The binder covers a mostly helical surface of glycine--tRNA ligase, where two stretches of helix and their adjoining loops present a mix of hydrophobic and charged side chains. The binder is an antibody Fv. All structures and binding outcomes here are computational predictions, not experimental measurements.

Target: MFNDFEAEANRLIEEGLVHPAYDYILKCSHTFNLLDARGTVSVTERAGFLSRIRNMARKVARAFVEEREN

Starting design: VH: QVQLKESGPGLVAPSQSLSITCTVSGFSVSRTSNNWVRQPPEKGLEWLGMISSIGIINYNSALKSRLSITKDNSKSQVFLKMNSLQTDDTARYYCAMAFFTPFLDYWGQGTLVTVSA VL: NIMMTQSPSSLAVSAGEKVTMSCKSSQSVFNDLLGLMMLAWYQQKPGQSPKLLIYWASTRDSGVPDRFTGSGSGTDFTLTINSVQTEDLAVYYCHQYNILQTFGGGTKLEIK

Backbone model:
Amino acid sequence: MFNDFEAEANRLIEEGLVHPAYDYILKCSHTFNLLDARGTVSVTERAGFLSRIRNMARKVARAFVEEREN
Amino acid sequence: QVQLKESGPGLVAPSQSLSITCTVSGFSVSRTSNNWVRQPPEKGLEWLGMISSIGIINYNSALKSRLSITKDNSKSQVFLKMNSLQTDDTARYYCAMAFFTPFLDYWGQGTLVTVSA
Amino acid sequence: NIMMTQSPSSLAVSAGEKVTMSCKSSQSVFNDLLGLMMLAWYQQKPGQSPKLLIYWASTRDSGVPDRFTGSGSGTDFTLTINSVQTEDLAVYYCHQYNILQTFGGGTKLEIK
Repeated sequence: MFNDFEAEANRLIEEGLVHPAYDYILKCSHTFNLLDARGTVSVTERAGFLSRIRNMARKVARAFVEEREN
Repeated sequence: QVQLKESGPGLVAPSQSLSITCTVSGFSVSRTSNNWVRQPPEKGLEWLGMISSIGIINYNSALKSRLSITKDNSKSQVFLKMNSLQTDDTARYYCAMAFFTPFLDYWGQGTLVTVSA
Repeated sequence: NIMMTQSPSSLAVSAGEKVTMSCKSSQSVFNDLLGLMMLAWYQQKPGQSPKLLIYWASTRDSGVPDRFTGSGSGTDFTLTINSVQTEDLAVYYCHQYNILQTFGGGTKLEIK
């Protein structure tokens, strides 16, 4: 589920569909929080998940700031 | 051009349900976040809830038990249903859209709903 | 839930004067994921729908005059109108979108 949401978020970012991309990033964040709460995520895995979410979020934030002002 | 038009009943008896339709033209609701906001006469704005571009729904926590927001992407319509109306639910009900930003950058004209016996 | 408190509730000034109004949130409206302040200001003129004025706390929407300035961070925000015009007669609302969405109670601006 996380990987599928991540793939869709990245596809939507590339297409400039910022609102749907952000929604899928939120799904990634929620899915990670559920896995983390269950204690099934190692320290190394946790850092990896957070890095992937933040990279996508940074792209969406930039798109909101730059493209939506036009 | 994106345009929003609310359509509602005007007058509703107490304890009945309210149904309002927001029709969006000029763009697909699959690319926007769609929000409902109400404003009682001579009072401030109250956010009721939203349905995101991909169908994630959030409600005002104080009203959550009475609200249902849905949409039909193929018809470009967003729906608000509110149950158990009372006289203090009298307000202008707005459809508002996050289109260019995450904030409400497009607003309909609103539809007045009066709750009276 | 984040409470939004606006002050003053109303004020009246002469055209050309500077106006400052406050919006305070009960907790931070900074979105850690996006790195942005999820705070906007809306202008509602009599008989009209609200209109987005300022977003991300300080960015003016397209077509908004330079006399409107948004500032602040975290929990304390200010809308300033440097030289009020007669057409600025409106109620001004702040709005947060960090945790659900909340409007402030509004600040009514009147021109003497």

Numbering runs sequentially along each chain, and binder residues are labelled heavy-chain or light-chain. At the start, CDR-H1 meets target L17, CDR-H2 surrounds target D23, and CDR-H3 reaches target H19, F64 and R68. The light chain lies over target Y22, A57, A61, F64 and V65. Each trial applies its swaps to the running best and is compared with it.

Trial 1 makes heavy-chain S53H+I56Y and light-chain Y55W, and the model finds the result far less likely to bind. Originally, heavy-chain S53 hydrogen-bonds to target D23, heavy-chain I56 rests against target D23 and K27, and light-chain Y55 has no stable contact. The variant cannot be placed reliably, so its contacts are unknown. Larger rings may crowd CDR-H2, but no one swap can be blamed. The starting design remains the running best.

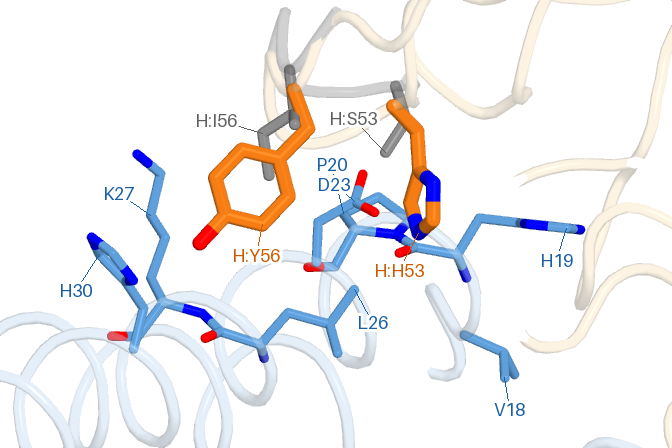
Heavy-chain S53H+I56Y laid onto the earlier pose near target H19, P20, D23 and K27, with old side chains gray, new ones orange and target residues blue. These views use one predicted model apiece and draw its polar contacts as dashes; the text goes by what most predictions agree on, which may be fewer bonds.

Trial 2, heavy-chain R31H with light-chain T59K, is more likely to bind, by the model. The histidine touches target L17 as the arginine did. The lysine forms a salt bridge with target E69, where threonine had no lasting partner. That charge pair is the plausible gain, though it is not isolated. Both swaps are carried forward.

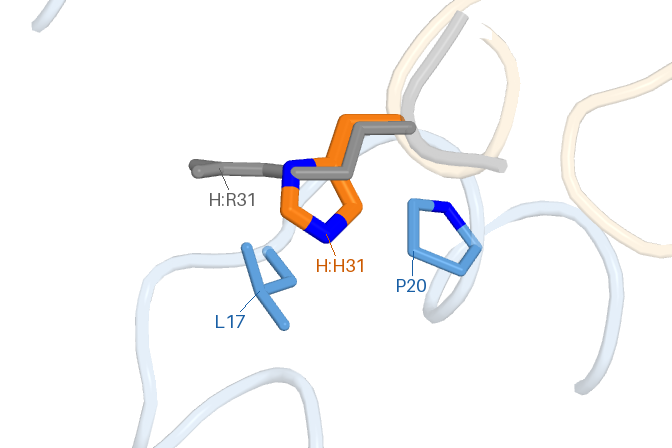
Heavy-chain R31H beside target L17 and P20.

In trial 3, heavy-chain F99R+F100L lowers the modelled likelihood of binding. The arginine preserves the backbone hydrogen bond to target H19. The leucine keeps the phenylalanine's contact with target E67 but gives up target R68, which heavy-chain F103 picks up. Heavy-chain I56 also loses target D23. These modest shifts do not clearly explain the decline, and the pair is dropped.

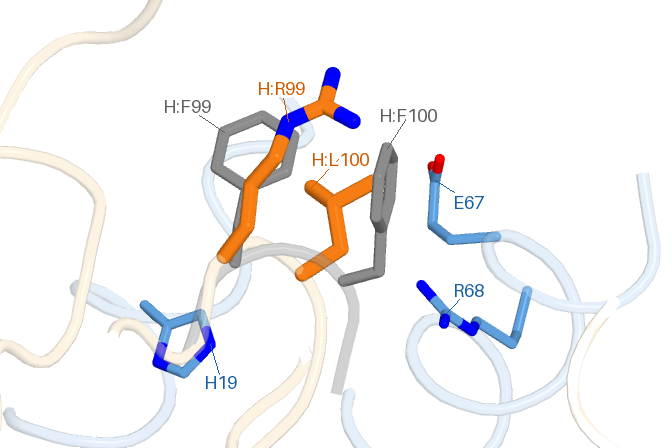
Heavy-chain F99R+F100L with target H19, E67 and R68.

Trial 4 combines heavy-chain S53V with light-chain Y55N and is about as likely to bind, by the model. Valine lacks serine's hydroxyl, so only the backbone still bonds to target D23. Asparagine loses tyrosine's contact with target R68, and the light-chain K59 salt bridge disappears. New contacts, including a hydrogen bond from light-chain N31 to target Y22, may compensate. The running best is unchanged.

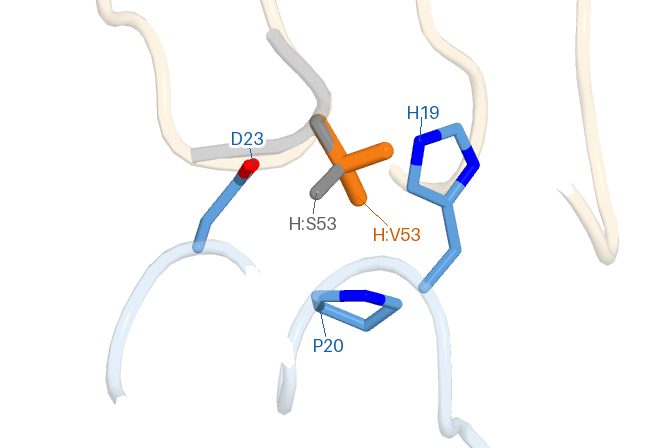
Heavy-chain S53V near target H19, P20 and D23.

With heavy-chain H31N+I56T, trial 5 is predicted to be less likely to bind. Asparagine only grazes target L17, which histidine lay against. Threonine, smaller and more polar than isoleucine, leaves target D23 and just brushes target K27. The backbone bonds to target H19 also rearrange. Thinner packing may be the cost, and neither swap is kept.

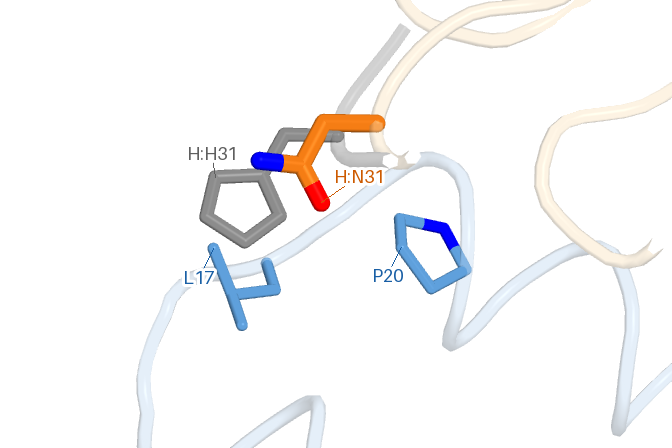
Heavy-chain H31N beside target L17 and P20.

Trial 6 introduces heavy-chain F99R and light-chain G35E+D61N, and the model rates it more likely to bind. Glutamate forms a salt bridge with target R54, where glycine offered no side chain. Asparagine gives up aspartate's bridge to target R68, the new arginine loses the backbone bond to target H19, and heavy-chain S53 loses its side-chain bond to target D23. The R54 bridge, with a new contact between light-chain L34 and target F64, may outweigh these losses. This becomes the running best.

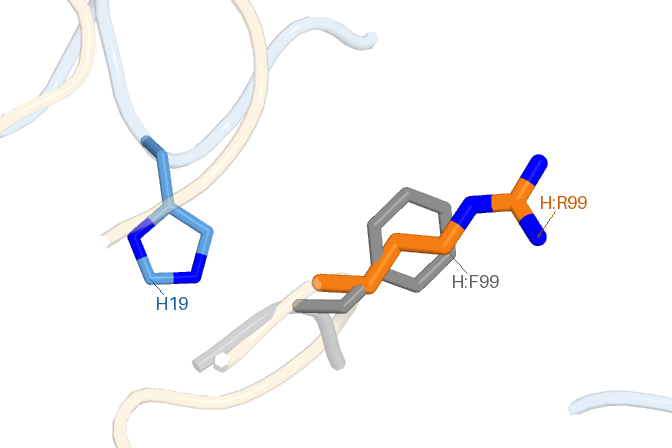
Heavy-chain F99R next to target H19.

Trial 7, heavy-chain P102N with light-chain K59T, comes out less likely to bind in the model. Proline sat against target F64, whereas asparagine merely skims target H19. Returning to threonine removes the lysine's salt bridge, by now made with target E67. Losing either the ring contact or the charge pair could account for the result. Both swaps are discarded.

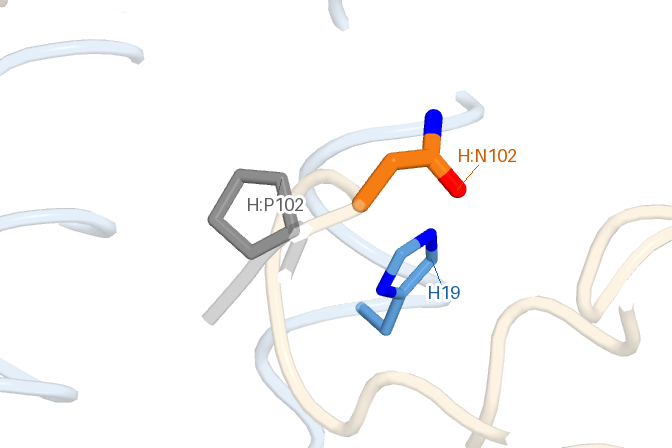
Heavy-chain P102N near target H19, with the old binder laid onto the new pose.

In trial 8, heavy-chain F100L with light-chain Y55K raises the modelled likelihood of binding. Leucine contacts target E67 and E69 in place of phenylalanine's R68. The lysine, at a framework position where tyrosine had become idle, forms a salt bridge with target E67. Heavy-chain R99 now pairs with target E69, and light-chain K59 bonds to the backbone of target V65. Both heavy-chain swaps from trial 3 are thus present in a better design, perhaps because added positive charge suits this acidic loop. The variant becomes the running best.

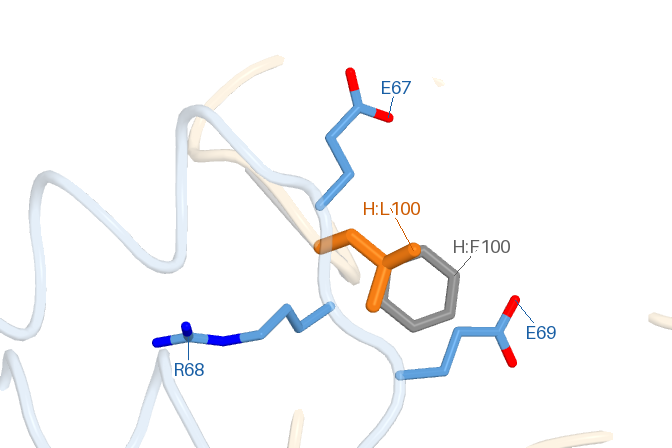
Heavy-chain F100L with target E67, R68 and E69.

Trial 9 makes heavy-chain S52L+I54Y, which leaves the design far less likely to bind, by the model. Serine hydrogen-bonded to target D23, while isoleucine bonded to it through the backbone and nestled among target P20, D23, Y24 and K27. Neither replacement holds any contact. Leucine has no hydroxyl to offer, and tyrosine may be too large for the site. Neither is kept.

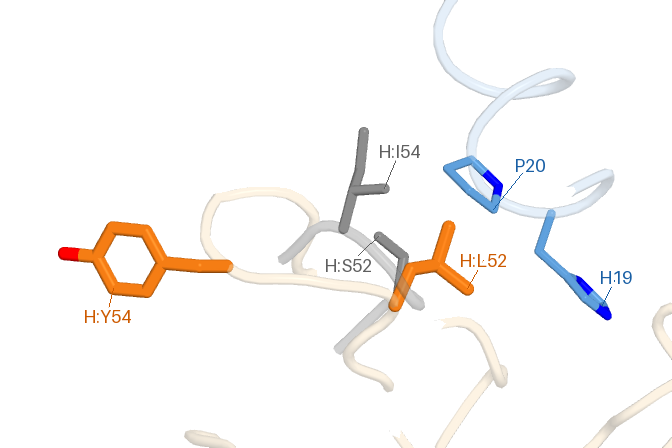
Heavy-chain S52L+I54Y near target H19 and P20, with the old binder laid onto the new pose.

For trial 10, heavy-chain L100N with light-chain L34F+E35R, the model makes binding less likely. Asparagine trades leucine's contacts for a hydrogen bond to target N70. Phenylalanine keeps target Y22 but shifts from A61 and F64 toward I25, L26, A57 and V60. Arginine loses glutamate's bridge to target R54, as expected for like charges, and CDR-H2 loosens around target D23. The charge reversal is a plausible contributor, and the running best stands.

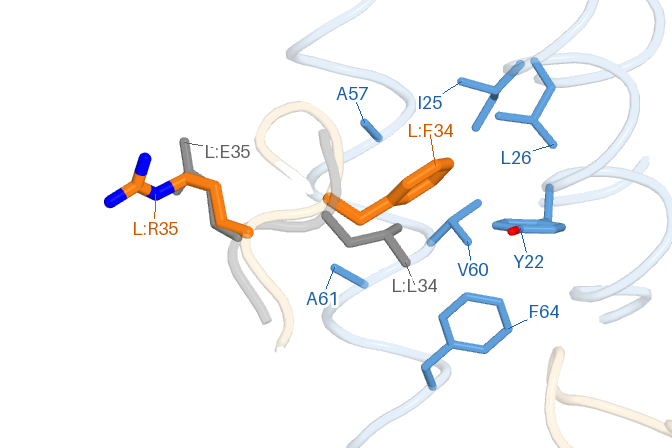
Light-chain L34F+E35R with target Y22, I25, L26, A57, V60, A61 and F64.

Trial 11, heavy-chain S53T+A98Q, is less likely to bind, by the model. Threonine reproduces serine's contacts, but glutamine loses alanine's backbone bond to target H19. Heavy-chain S52, I54 and I56 each lose an interaction with target D23, suggesting that the added bulk displaces CDR-H2. The swaps are not retained.

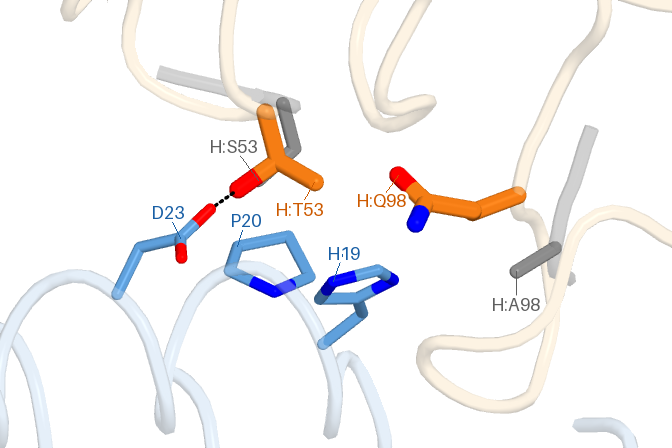
Heavy-chain S53T+A98Q near target H19, P20 and D23.

Heavy-chain H31N+T32V+R99K, in trial 12, leaves the modelled likelihood of binding about the same. Asparagine again loosens the contact with target L17, and valine skims target H19 as threonine did. Lysine keeps arginine's backbone bond to target H19 but not its bridge to target E69. Light-chain L33 gains target I25. The tolerance of heavy-chain H31N here hints that heavy-chain I56T mattered more in trial 5. The running best stays.

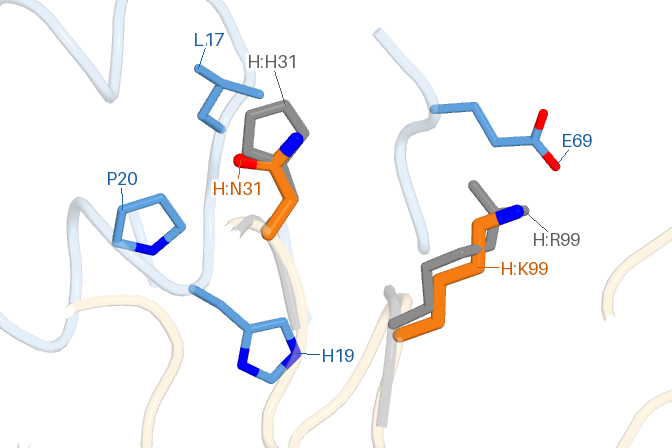
Heavy-chain H31N+R99K with target L17, H19, P20 and E69.

Trial 13 joins heavy-chain I54H+I56E to light-chain L36W and is far less likely to bind, according to the model. Histidine loses isoleucine's contacts with target P20 and Y24. Glutamate replaces hydrophobic packing with a bridge to target K27, but probably brings negative charge close to target D23. Tryptophan keeps only target V65 of leucine's A61 and V65, and light-chain K59 loses its bonds. The new bridge apparently cannot offset this, and the variant is dropped.

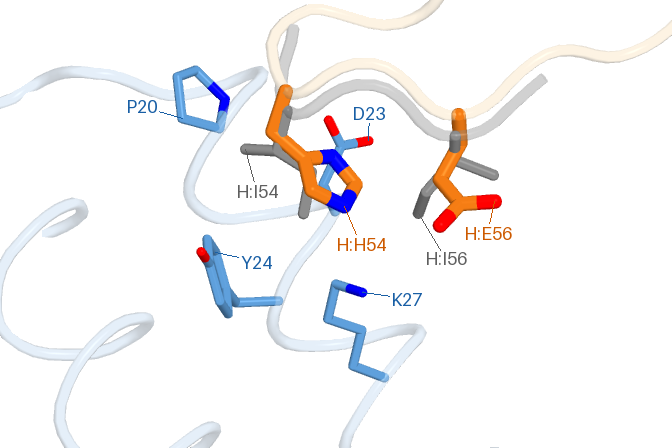
Heavy-chain I54H+I56E with target P20, D23, Y24 and K27.

In trial 14, heavy-chain R99V+L100F+P102N makes binding far less likely in the model. Valine loses arginine's links to target H19 and E69, and asparagine loses proline's contact with target F64. Phenylalanine moves from leucine's place by target E67 and E69 to V18, Y22, V60, A61 and F64. CDR-H3 appears to be repositioned, while CDR-H2 loses part of its hold on target D23. None of the swaps is kept.

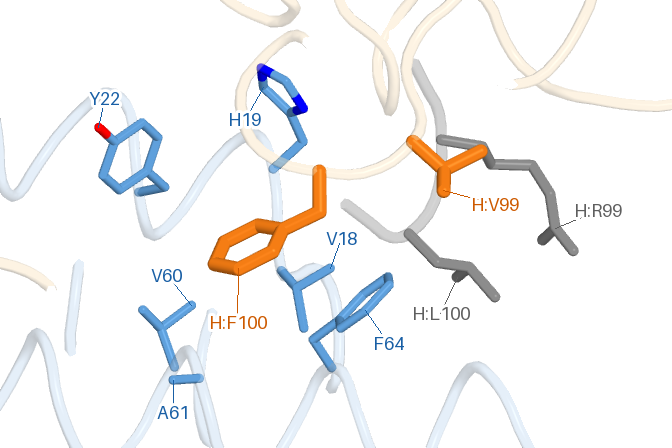
Heavy-chain R99V+L100F near target V18, H19, Y22, V60, A61 and F64, with the old binder laid onto the new pose.

Trial 15, heavy-chain I56V with light-chain L34I, is less likely to bind, by the model. The light-chain isoleucine keeps leucine's contacts and adds target A57. The shorter valine leaves target D23 and scarcely reaches target K27, while heavy-chain S52 and I54 lose their bonds to target D23. As in trial 5, shortening heavy-chain I56 may weaken this loop's fit. The running best is unchanged.

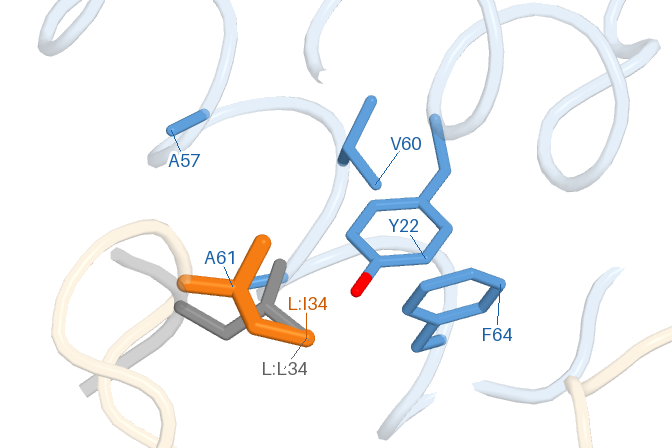
Light-chain L34I with target Y22, A57, V60, A61 and F64.

The best design overall is that of trial 8, carrying heavy-chain R31H+F99R+F100L and light-chain G35E+Y55K+T59K+D61N. Its predicted interface is confident, and the model finds it far more likely to bind than the start.

Final design: VH: QVQLKESGPGLVAPSQSLSITCTVSGFSVSHTSNNWVRQPPEKGLEWLGMISSIGIINYNSALKSRLSITKDNSKSQVFLKMNSLQTDDTARYYCAMARLTPFLDYWGQGTLVTVSA VL: NIMMTQSPSSLAVSAGEKVTMSCKSSQSVFNDLLELMMLAWYQQKPGQSPKLLIKWASKRNSGVPDRFTGSGSGTDFTLTINSVQTEDLAVYYCHQYNILQTFGGGTKLEIK

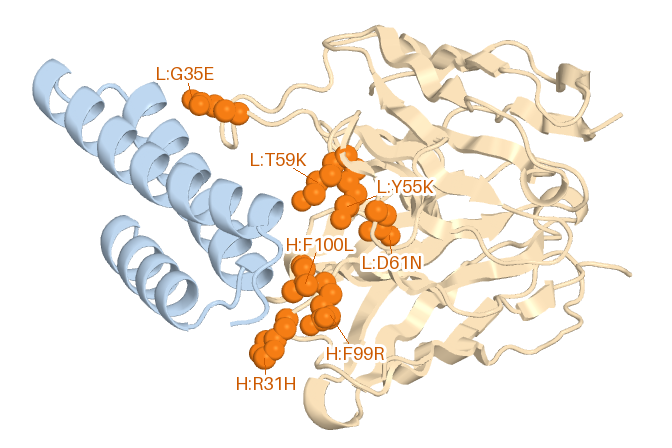
The final complex, with the target pale blue, the binder pale orange and side chains that differ from the start as orange spheres.

No swap is tested alone, so preferences at single positions are inferences. Around target D23, the predictions favor small residues at heavy-chain 52 and 53, with a hydroxyl at 52, and isoleucines at heavy-chain 54 and 56. Target H19 is held by the CDR-H3 backbone, including that of the small heavy-chain A98. The hydrophobic patch of target Y22, A61, F64 and V65 suits light-chain L34, L36 and W56 and heavy-chain P102. At the edges, the predictions favor complementary charge: glutamate at light-chain 35 for target R54, and lysines at light-chain 55 and 59 for target E67. The bridge from heavy-chain R99 to target E69 appears dispensable. The predictions disfavor bulky rings in CDR-H2, a shorter or acidic heavy-chain 56, asparagine in place of heavy-chain P102, and positive charge facing target R54.